# Side-chain substitutions in a minibinder against a Listeria MmcQ/YjbR protein

The target was an MmcQ/YjbR family DNA-binding protein from Listeria.

Target sequence: MLEKDPFNLKKRIDFCLTLKGAVETFPFGENFHVMRVGEKMFALIHYKEGQLLVSAKCEPDKAERLREEYKAIIPGYHLNKTHWISVVTTQDQQIDFELEKAILTNSYQLVLSKLSKKKQAEIRSF

Starting binder sequence: SAELIRMIRNTRRRIAEVKAEIAETRARLEAKRGEETEEAKEIKEELEELENELENLQDDLDVLLWLFKNQ

Modelled complex:
């Protein structure tokens, strides 16, 4: 049985692409995978020094609780009064992929909910 | 890195350009105040697209600055 690679960047990209209207873009070069819905960023996925970083939007209170509970979750950056968190995967540190998917889905929905009603309707028709 | 610095500079330049386009488009829309013509509707849509592009560029700049600081 092949061991799953916890550092598999494509696995995170592929999951994001299952979300309606999600697209992959490279505004910062080929090594930085920016996932967008309605042209708005909901995830940044990249490697740094052998670590996989998955950055996503999160509500401030939820972000604080996640960082307190999980060593692998660190602060991201602040953008337009929303908080970002980064999920860091290393050889010795990781969270359950089901939780990581929930974090990415939450970020997608936060971004989707702030799009115009016209854009939301367009995306839902996909 | 030199590439990140170049991207930051280019993003700031594009932000300035889009802000100028927004100002021009707002002036065109103001000239149509009170009208519900197809032209006024098209100008409103153009303005929304420009404002969305500006927000995206500002987001990109914030990420670039964060990446630069964490080098």
């Amino acid at each position: 049985m092949l061991e799953k690679d916890p550092f598999n960047l494509k696995k995170r990209i592929d999951f994001c692409l299952t979300l309606k209207g999600a697209v992959e873009t490279f505004p910062f070069g080929e090594n930085f995978h920016v996932m967008r819905v309605g042209e708005k960023m909901f995830a940044l996925i990249h490697y740094k020094e052998g670590q996989l970083l998955v950055s996503a939007k999160c509500e401030p209170d939820k972000a604080e609780r996640l960082r307190e509970e999980y060593k692998a979750i660190i602060p991201g950056y602040h953008l337009n009064k929303t908080h970002w968190i980064s999920v860091v995967t290393t050889q010795d540190q990781q969270i359950d992929f089901e939780l990581e998917k929930a974090i990415l889905t939450n970020s997608y929905q936060l971004v989707l909910s702030k799009l115009s009603k016209k854009k939301q309707a367009e995306i839902r028709s996909f | 890195s030199a590439e990140l610095i170049r991207m930051i500079r280019n993003t700031r330049r594009r932000i300035a350009e889009v802000k100028a386009e927004i100002a021009e488009t707002r002036a065109r829309l103001e000239a149509k105040r009170g009208e519900e013509t197809e032209e006024a509707k098209e100008i409103k849509e153009e303005l929304e697209e420009l404002e969305n592009e500006l927000e995206n560029l500002q987001d990109d700049l914030d990420v670039l600055l964060w990446l630069f600081k964490n080098q």

All structures and binding effects described here were computed, not measured.

## 1. D59H+D62L+W66N

The model suggested that D59H+D62L+W66N loosened binding relative to the starting design. In that design, binder Trp66 had rested against target Gly76 and Tyr77, binder Asp62 had met target Leu79, and binder Asp59 had grazed target Met41 and Leu79. The mutant could not be placed reliably, so its contacts offered no explanation. The starting design remained the running best.

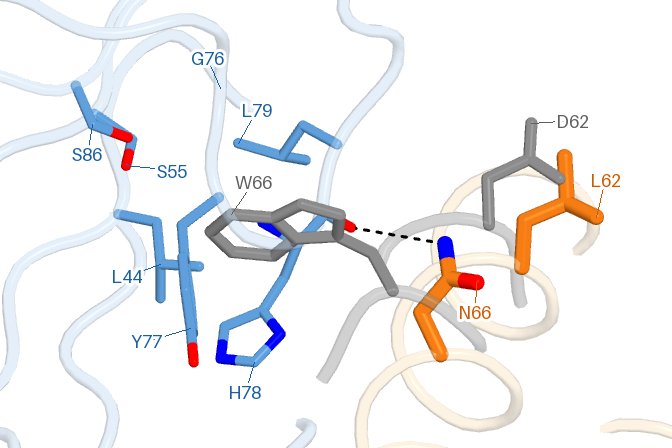
W66N and D62L near target Gly76, Tyr77, His78 and Leu79, with old side chains in gray, new ones in orange and target residues in blue. Only one of the repeated predictions is pictured each time, with dashes for its possible hydrogen bonds; the discussion ignores those that don't recur across predictions.

## 2. E48I

In this model, E48I appeared to leave the binder far better at binding the target. Binder Glu48 had lacked a stable partner, whereas isoleucine settled against target Ser116. Nearby, binder Glu45 and Asn52 gained hydrogen bonds to the backbone of target Lys117 and Lys114, respectively, although bonds from binder Asn52 to target Glu39 and binder Asn56 to target Lys40 disappeared. Isoleucine is easier to bury than a carboxylate, which may have let this stretch of helix engage the target. E48I was carried forward.

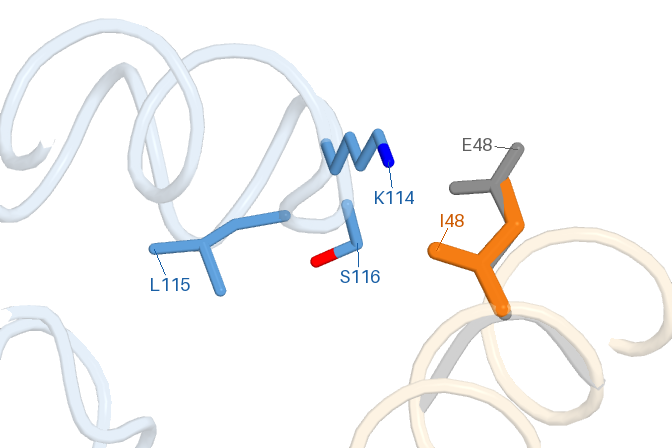
E48I beside target Lys114, Leu115 and Ser116, with the old binder superimposed on the new pose.

## 3. W66M

With W66M in place, the binder was predicted to bind about as before. Binder Trp66 had spanned target Lys48, Tyr77 and His78, while methionine retained only Tyr77. Binder Glu55 also lost its packing against target Lys40. A flexible nonpolar chain apparently served about as well as the aromatic ring, but the substitution was not kept.

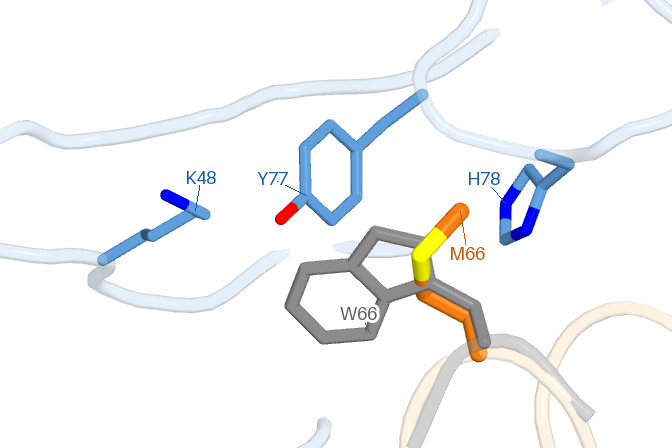
W66M with target Lys48, Tyr77 and His78.

## 4. E45L+I48T

The modeled complex suggested that E45L+I48T greatly loosened binding versus the running best. Neither new residue held a lasting contact, so the hydrogen bond to the target's Lys117 backbone and the contact with its Ser116 both vanished. The binder shifted, also breaking the salt bridge from its Glu55 to target Lys57. Release of this end of the interface probably outweighed the contacts gained farther along the helix.

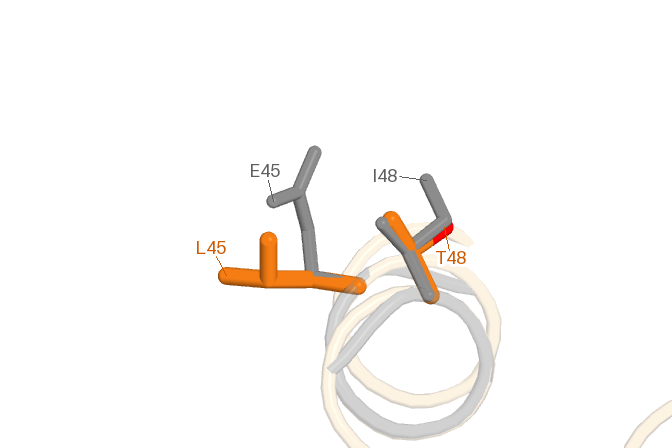
E45L and I48T, with the old binder overlaid on the new pose and no target residue near enough to draw.

## 5. E45Y+N52Q+W66M

In the model, E45Y+N52Q+W66M left the binder far worse at binding. No dependable arrangement of the complex emerged. Binder Glu45 and Asn52 had bonded to the backbone of target Lys117 and Lys114, interactions that demand particular distances and angles. Because W66M alone had been roughly neutral, suspicion fell on the other two substitutions, whose effects could not be separated.

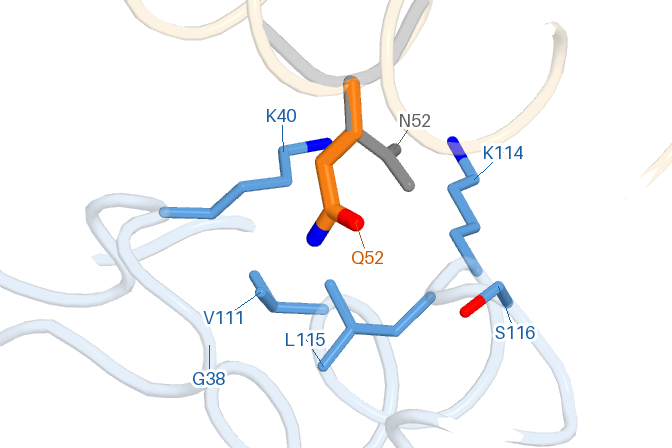
N52Q near target Lys40, Lys114, Leu115 and Ser116, with the mutant superimposed on the earlier design's pose.

## 6. V63Y+L64V

Once V63Y+L64V was introduced, the binder was expected to bind much more loosely. Binder Val63 had nestled among target Phe28, Leu44 and Leu79, with binder Leu64 also touching that phenylalanine. Tyrosine may have crowded this hydrophobic site, or the shorter valine at position 64 may have fallen short of the ring. Without a trustworthy pose, neither idea could be checked.

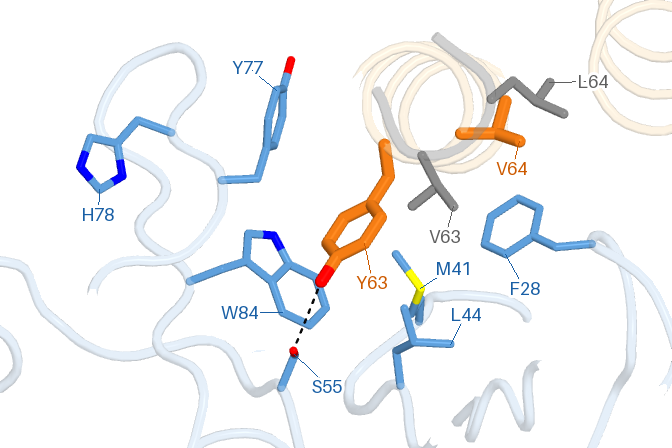
V63Y and L64V near target Phe28, Met41, Leu44 and Tyr77.

## 7. N52S+D59F+D62I

Modeling indicated that N52S+D59F+D62I sharply weakened binding against the running best. Binder Phe59 and Ile62 both lay against target Leu79, but position 59 no longer met target Trp84. Binder Ser52 kept a hydrogen bond to target Lys40 while missing the Lys114 backbone. The pose moved, and binder Glu45 and Ile48 lost their partners. Added hydrophobic surface seemed a poor exchange for the hold on target residues 114 to 117.

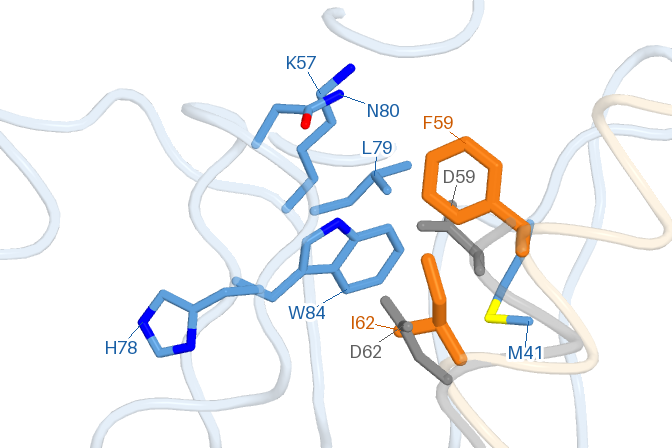
D59F and D62I with target Met41, Lys57, Leu79 and Trp84.

## 8. E45Y+N56D+D62L

In this model, E45Y+N56D+D62L appeared to make a much poorer binder. Binder Asp56 formed a salt bridge with target Arg36, and binder Leu62 reached target Leu79 and Asn80. However, binder Tyr45 found no consistent partner, while binder Ile48 and Asn52 parted from target Ser116 and Lys40, respectively. The attractive new contacts apparently failed to repay those losses.

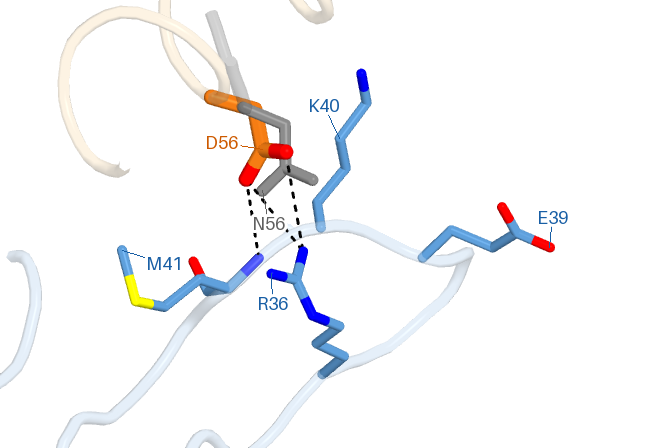
N56D among target Arg36, Glu39, Lys40 and Met41.

## 9. I48T+D62M

Carrying I48T+D62M, the binder was predicted to bind more loosely. Binder Thr48 still touched target Ser116, and binder Met62 leaned on target Leu79, while binder Glu55 lost its packing with target Lys40. Threonine offers less nonpolar surface than isoleucine, which could have mattered, but the contacts did not reveal which substitution was responsible.

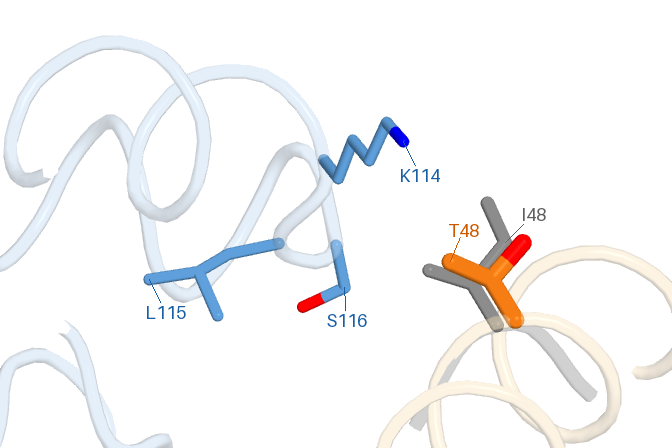
I48T beside target Lys114, Leu115 and Ser116.

## 10. E45Q

The modeled complex suggested that E45Q loosened binding greatly versus the running best. Binder Gln45 only brushed target Ser116 and lacked glutamate's hydrogen bond to the target's Lys117 backbone. Bonds from binder Asn52 to target Lys114 and binder Asn56 to target Arg36 also went. Since glutamine is nearly the size of glutamate, charge was the likely difference: a carboxylate accepts backbone hydrogen bonds well and complements a lysine-rich segment.

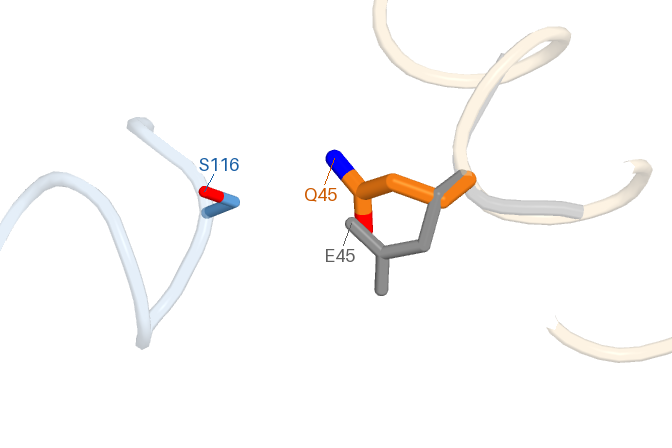
E45Q and target Ser116, with the old binder overlaid on the new pose.

## 11. D59E

In the model, D59E left the binder neither clearly better nor worse at binding. The longer binder Glu59 formed a salt bridge with target Lys57 and stayed against target Trp84, but left Leu79. Binder Asn52 and Glu55 each lost an interaction with target Lys40. Gains and losses may have canceled, and the E48I mutant remained the running best.

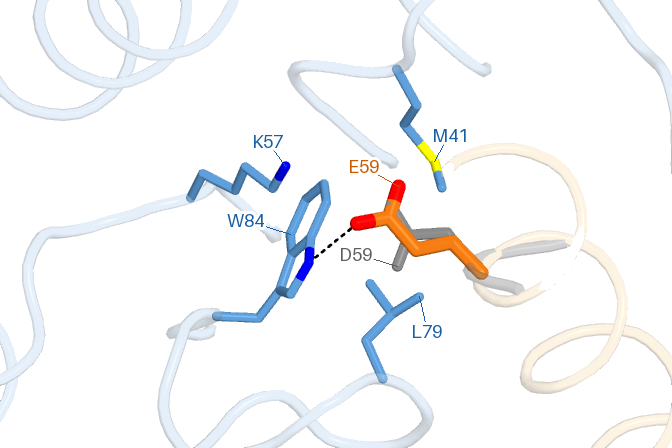
D59E with target Met41, Lys57, Leu79 and Trp84.

## 12. W66I

Once W66I was made, the binder was computed to bind far more loosely. Binder Ile66 kept target Tyr77 but lost target Lys48 and His78, just as methionine had. This time, though, the distant bonds from binder Glu45 and Asn52 to the target backbone also broke. The short, branched isoleucine may have seated the helix less well than tryptophan or methionine, since local contacts alone did not explain the difference.

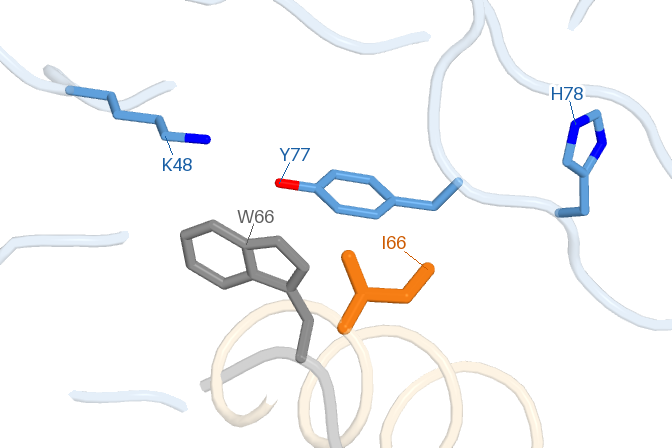
W66I with target Lys48, Tyr77 and His78.

## 13. E49D+N56T+D59E

The modeled complex suggested that E49D+N56T+D59E tightened binding versus the running best. Binder Asp49 hydrogen-bonded to target Ser116, which glutamate had simply rested against. Binder Glu45 added a bond to the backbone of target Lys118, and binder Glu59 paired with target Lys57. Binder Thr56, meanwhile, gave up asparagine's bonds to target Arg36, Glu39 and Met41.

A firmer hold around target Ser116 plausibly outweighed that loss. D59E had been neutral alone, so the gain seemed to need at least one of its companions. All three substitutions joined E48I in the running best.

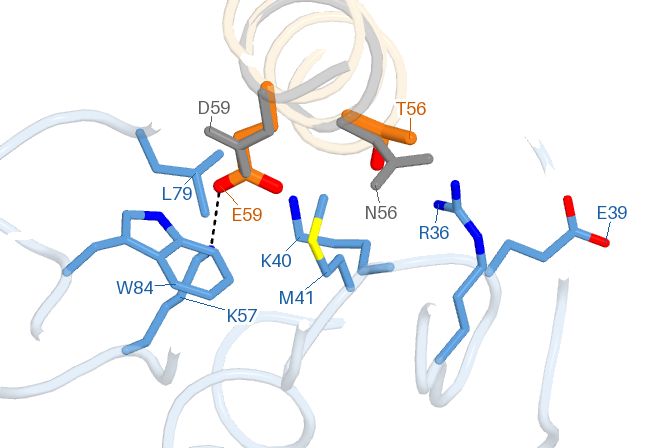
D59E and N56T near target Arg36, Glu39, Lys40, Lys57 and Trp84.

## 14. W66M+L67I

In this model, W66M+L67I appeared to leave the binder better at binding. Binder Met66 gave up target Lys48 but reached target Phe32 and His46 as well as Tyr77 and His78. Binder Ile67 preserved leucine's contacts with target Phe28 and Phe32. W66M had been neutral earlier, so its fit among these aromatic rings may have depended on the neighboring isoleucine or on the substitutions adopted since. Both changes were carried forward.

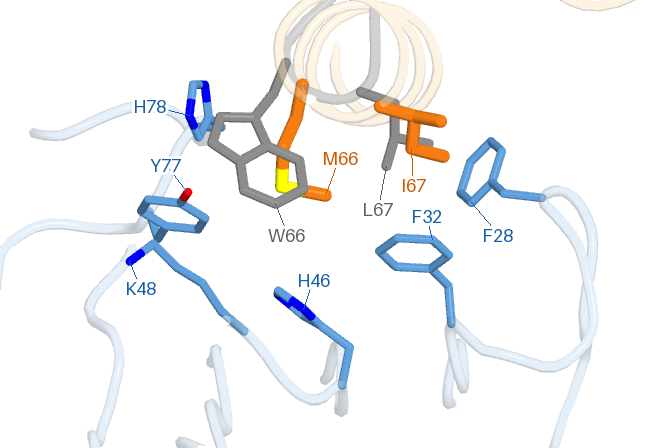
W66M and L67I among target Phe28, Phe32, His46, Tyr77 and His78.

## 15. I22V+E45Q+N70D

With I22V+E45Q+N70D in place, the binder was expected to bind more loosely. Binder Asp70 gained a salt bridge with target Lys48 and a hydrogen bond to target Tyr77, while binder position 22 had no regular target contact in either form. Binder Gln45 lost the bonds to the backbone of target Lys117 and Lys118. Given the earlier result for E45Q alone, that was the most probable cause.

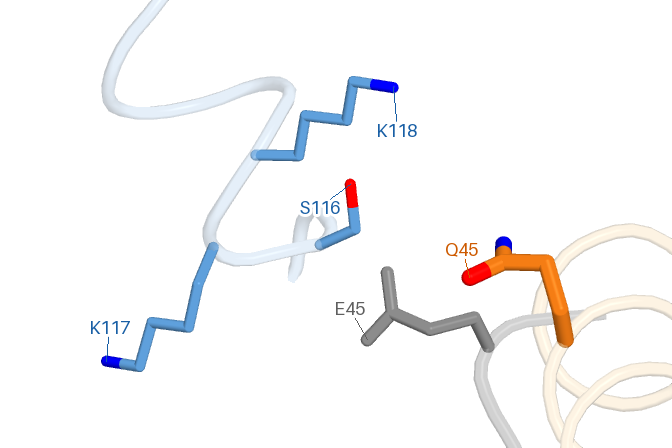
E45Q beside target Ser116, Lys117 and Lys118.

## 16. E59I+D60I+I67E

Modeling indicated that E59I+D60I+I67E greatly weakened binding versus the running best. Binder Ile59 touched target Met41, and binder Ile60 met target Pro27 and Phe28, but the salt bridges to target Lys57 and Arg36 were gone. Binder Glu67 bonded to target His78 while leaving Phe28, and binder Asp49 came near the like-charged target Glu39. Removing acids from basic partners and placing one beside aromatic rings probably mismatched the surface.

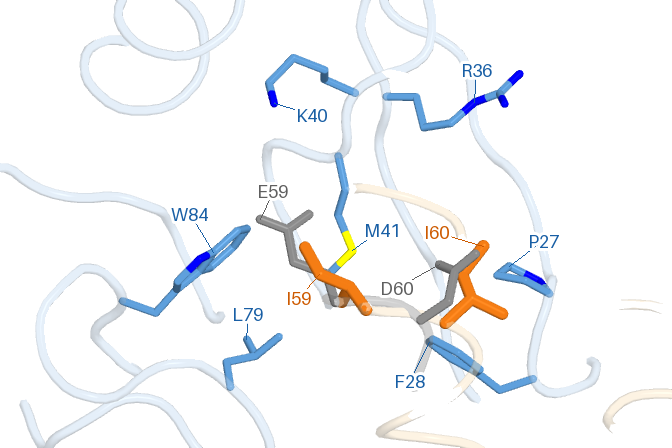
E59I and D60I near target Pro27, Phe28, Arg36 and Met41.

## 17. E59R+V63A+K69R

In the model, E59R+V63A+K69R left the binder far worse at binding. Its placement was uncertain, so only the old contacts offered clues. Binder Arg59 may have repelled target Lys57, glutamate's former partner, and binder Ala63 may have left a gap beside target Phe28 and Leu44. Binder Lys69 had only skimmed target His78. The running best was unchanged.

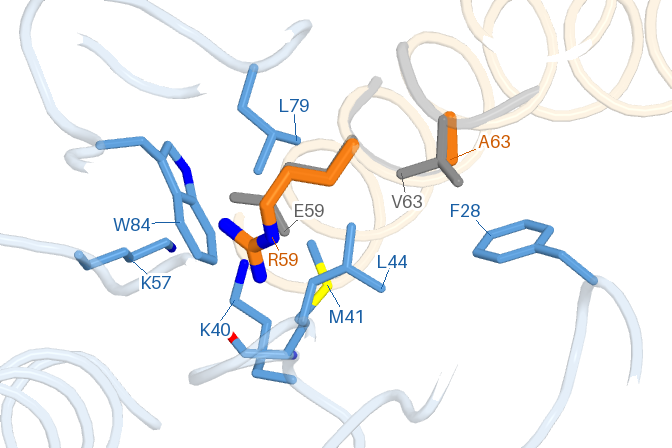
E59R and V63A near target Phe28, Leu44, Lys57 and Trp84, with the mutant superimposed on the earlier design's pose.

## What the predictions favored

The best design overall was mutant 14, carrying E48I+E49D+N56T+D59E+W66M+L67I. It was predicted to bind far better than the starting design, with a confidently modeled interface.

Final binder sequence: SAELIRMIRNTRRRIAEVKAEIAETRARLEAKRGEETEEAKEIKEELIDLENELETLQEDLDVLLMIFKNQ

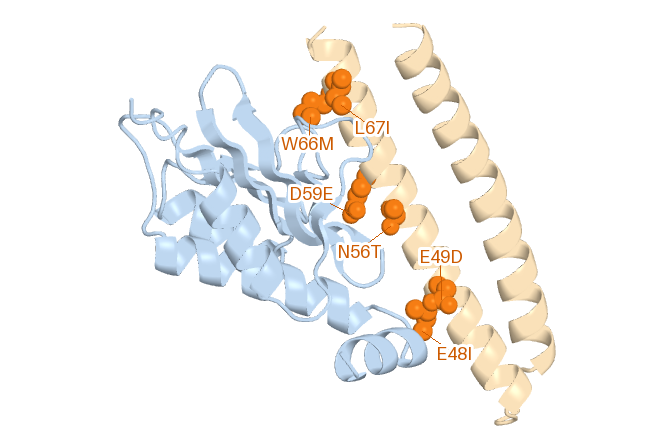
The whole final complex, with the target in pale blue, the binder in pale orange and side chains that differ from the start as orange spheres.

The binder's second helix carried the interface. At one end, the predictions favored a grip on target residues 114 to 118: glutamate at binder position 45 and asparagine at 52 to bond with the backbone, and isoleucine at 48 and aspartate at 49 to meet target Ser116. Single substitutions made the case strongest for positions 45 and 48.

In the middle, they favored acids at binder positions 55, 59 and 60, facing target Lys40, Lys57 and Arg36. Beyond these, they favored nonpolar side chains, with binder Val63, Leu64 and Ile67 around target Phe28, and a long residue such as methionine or tryptophan at binder position 66 against target Tyr77 and His78.

The clearest changes to avoid were removing the charge at binder position 45 and placing isoleucine at 66. Threonine at 48, non-acidic residues at 59, hydrophobic residues at 62 and a much larger or smaller residue at 63 also accompanied weaker predicted binding, although each was tried only alongside other substitutions.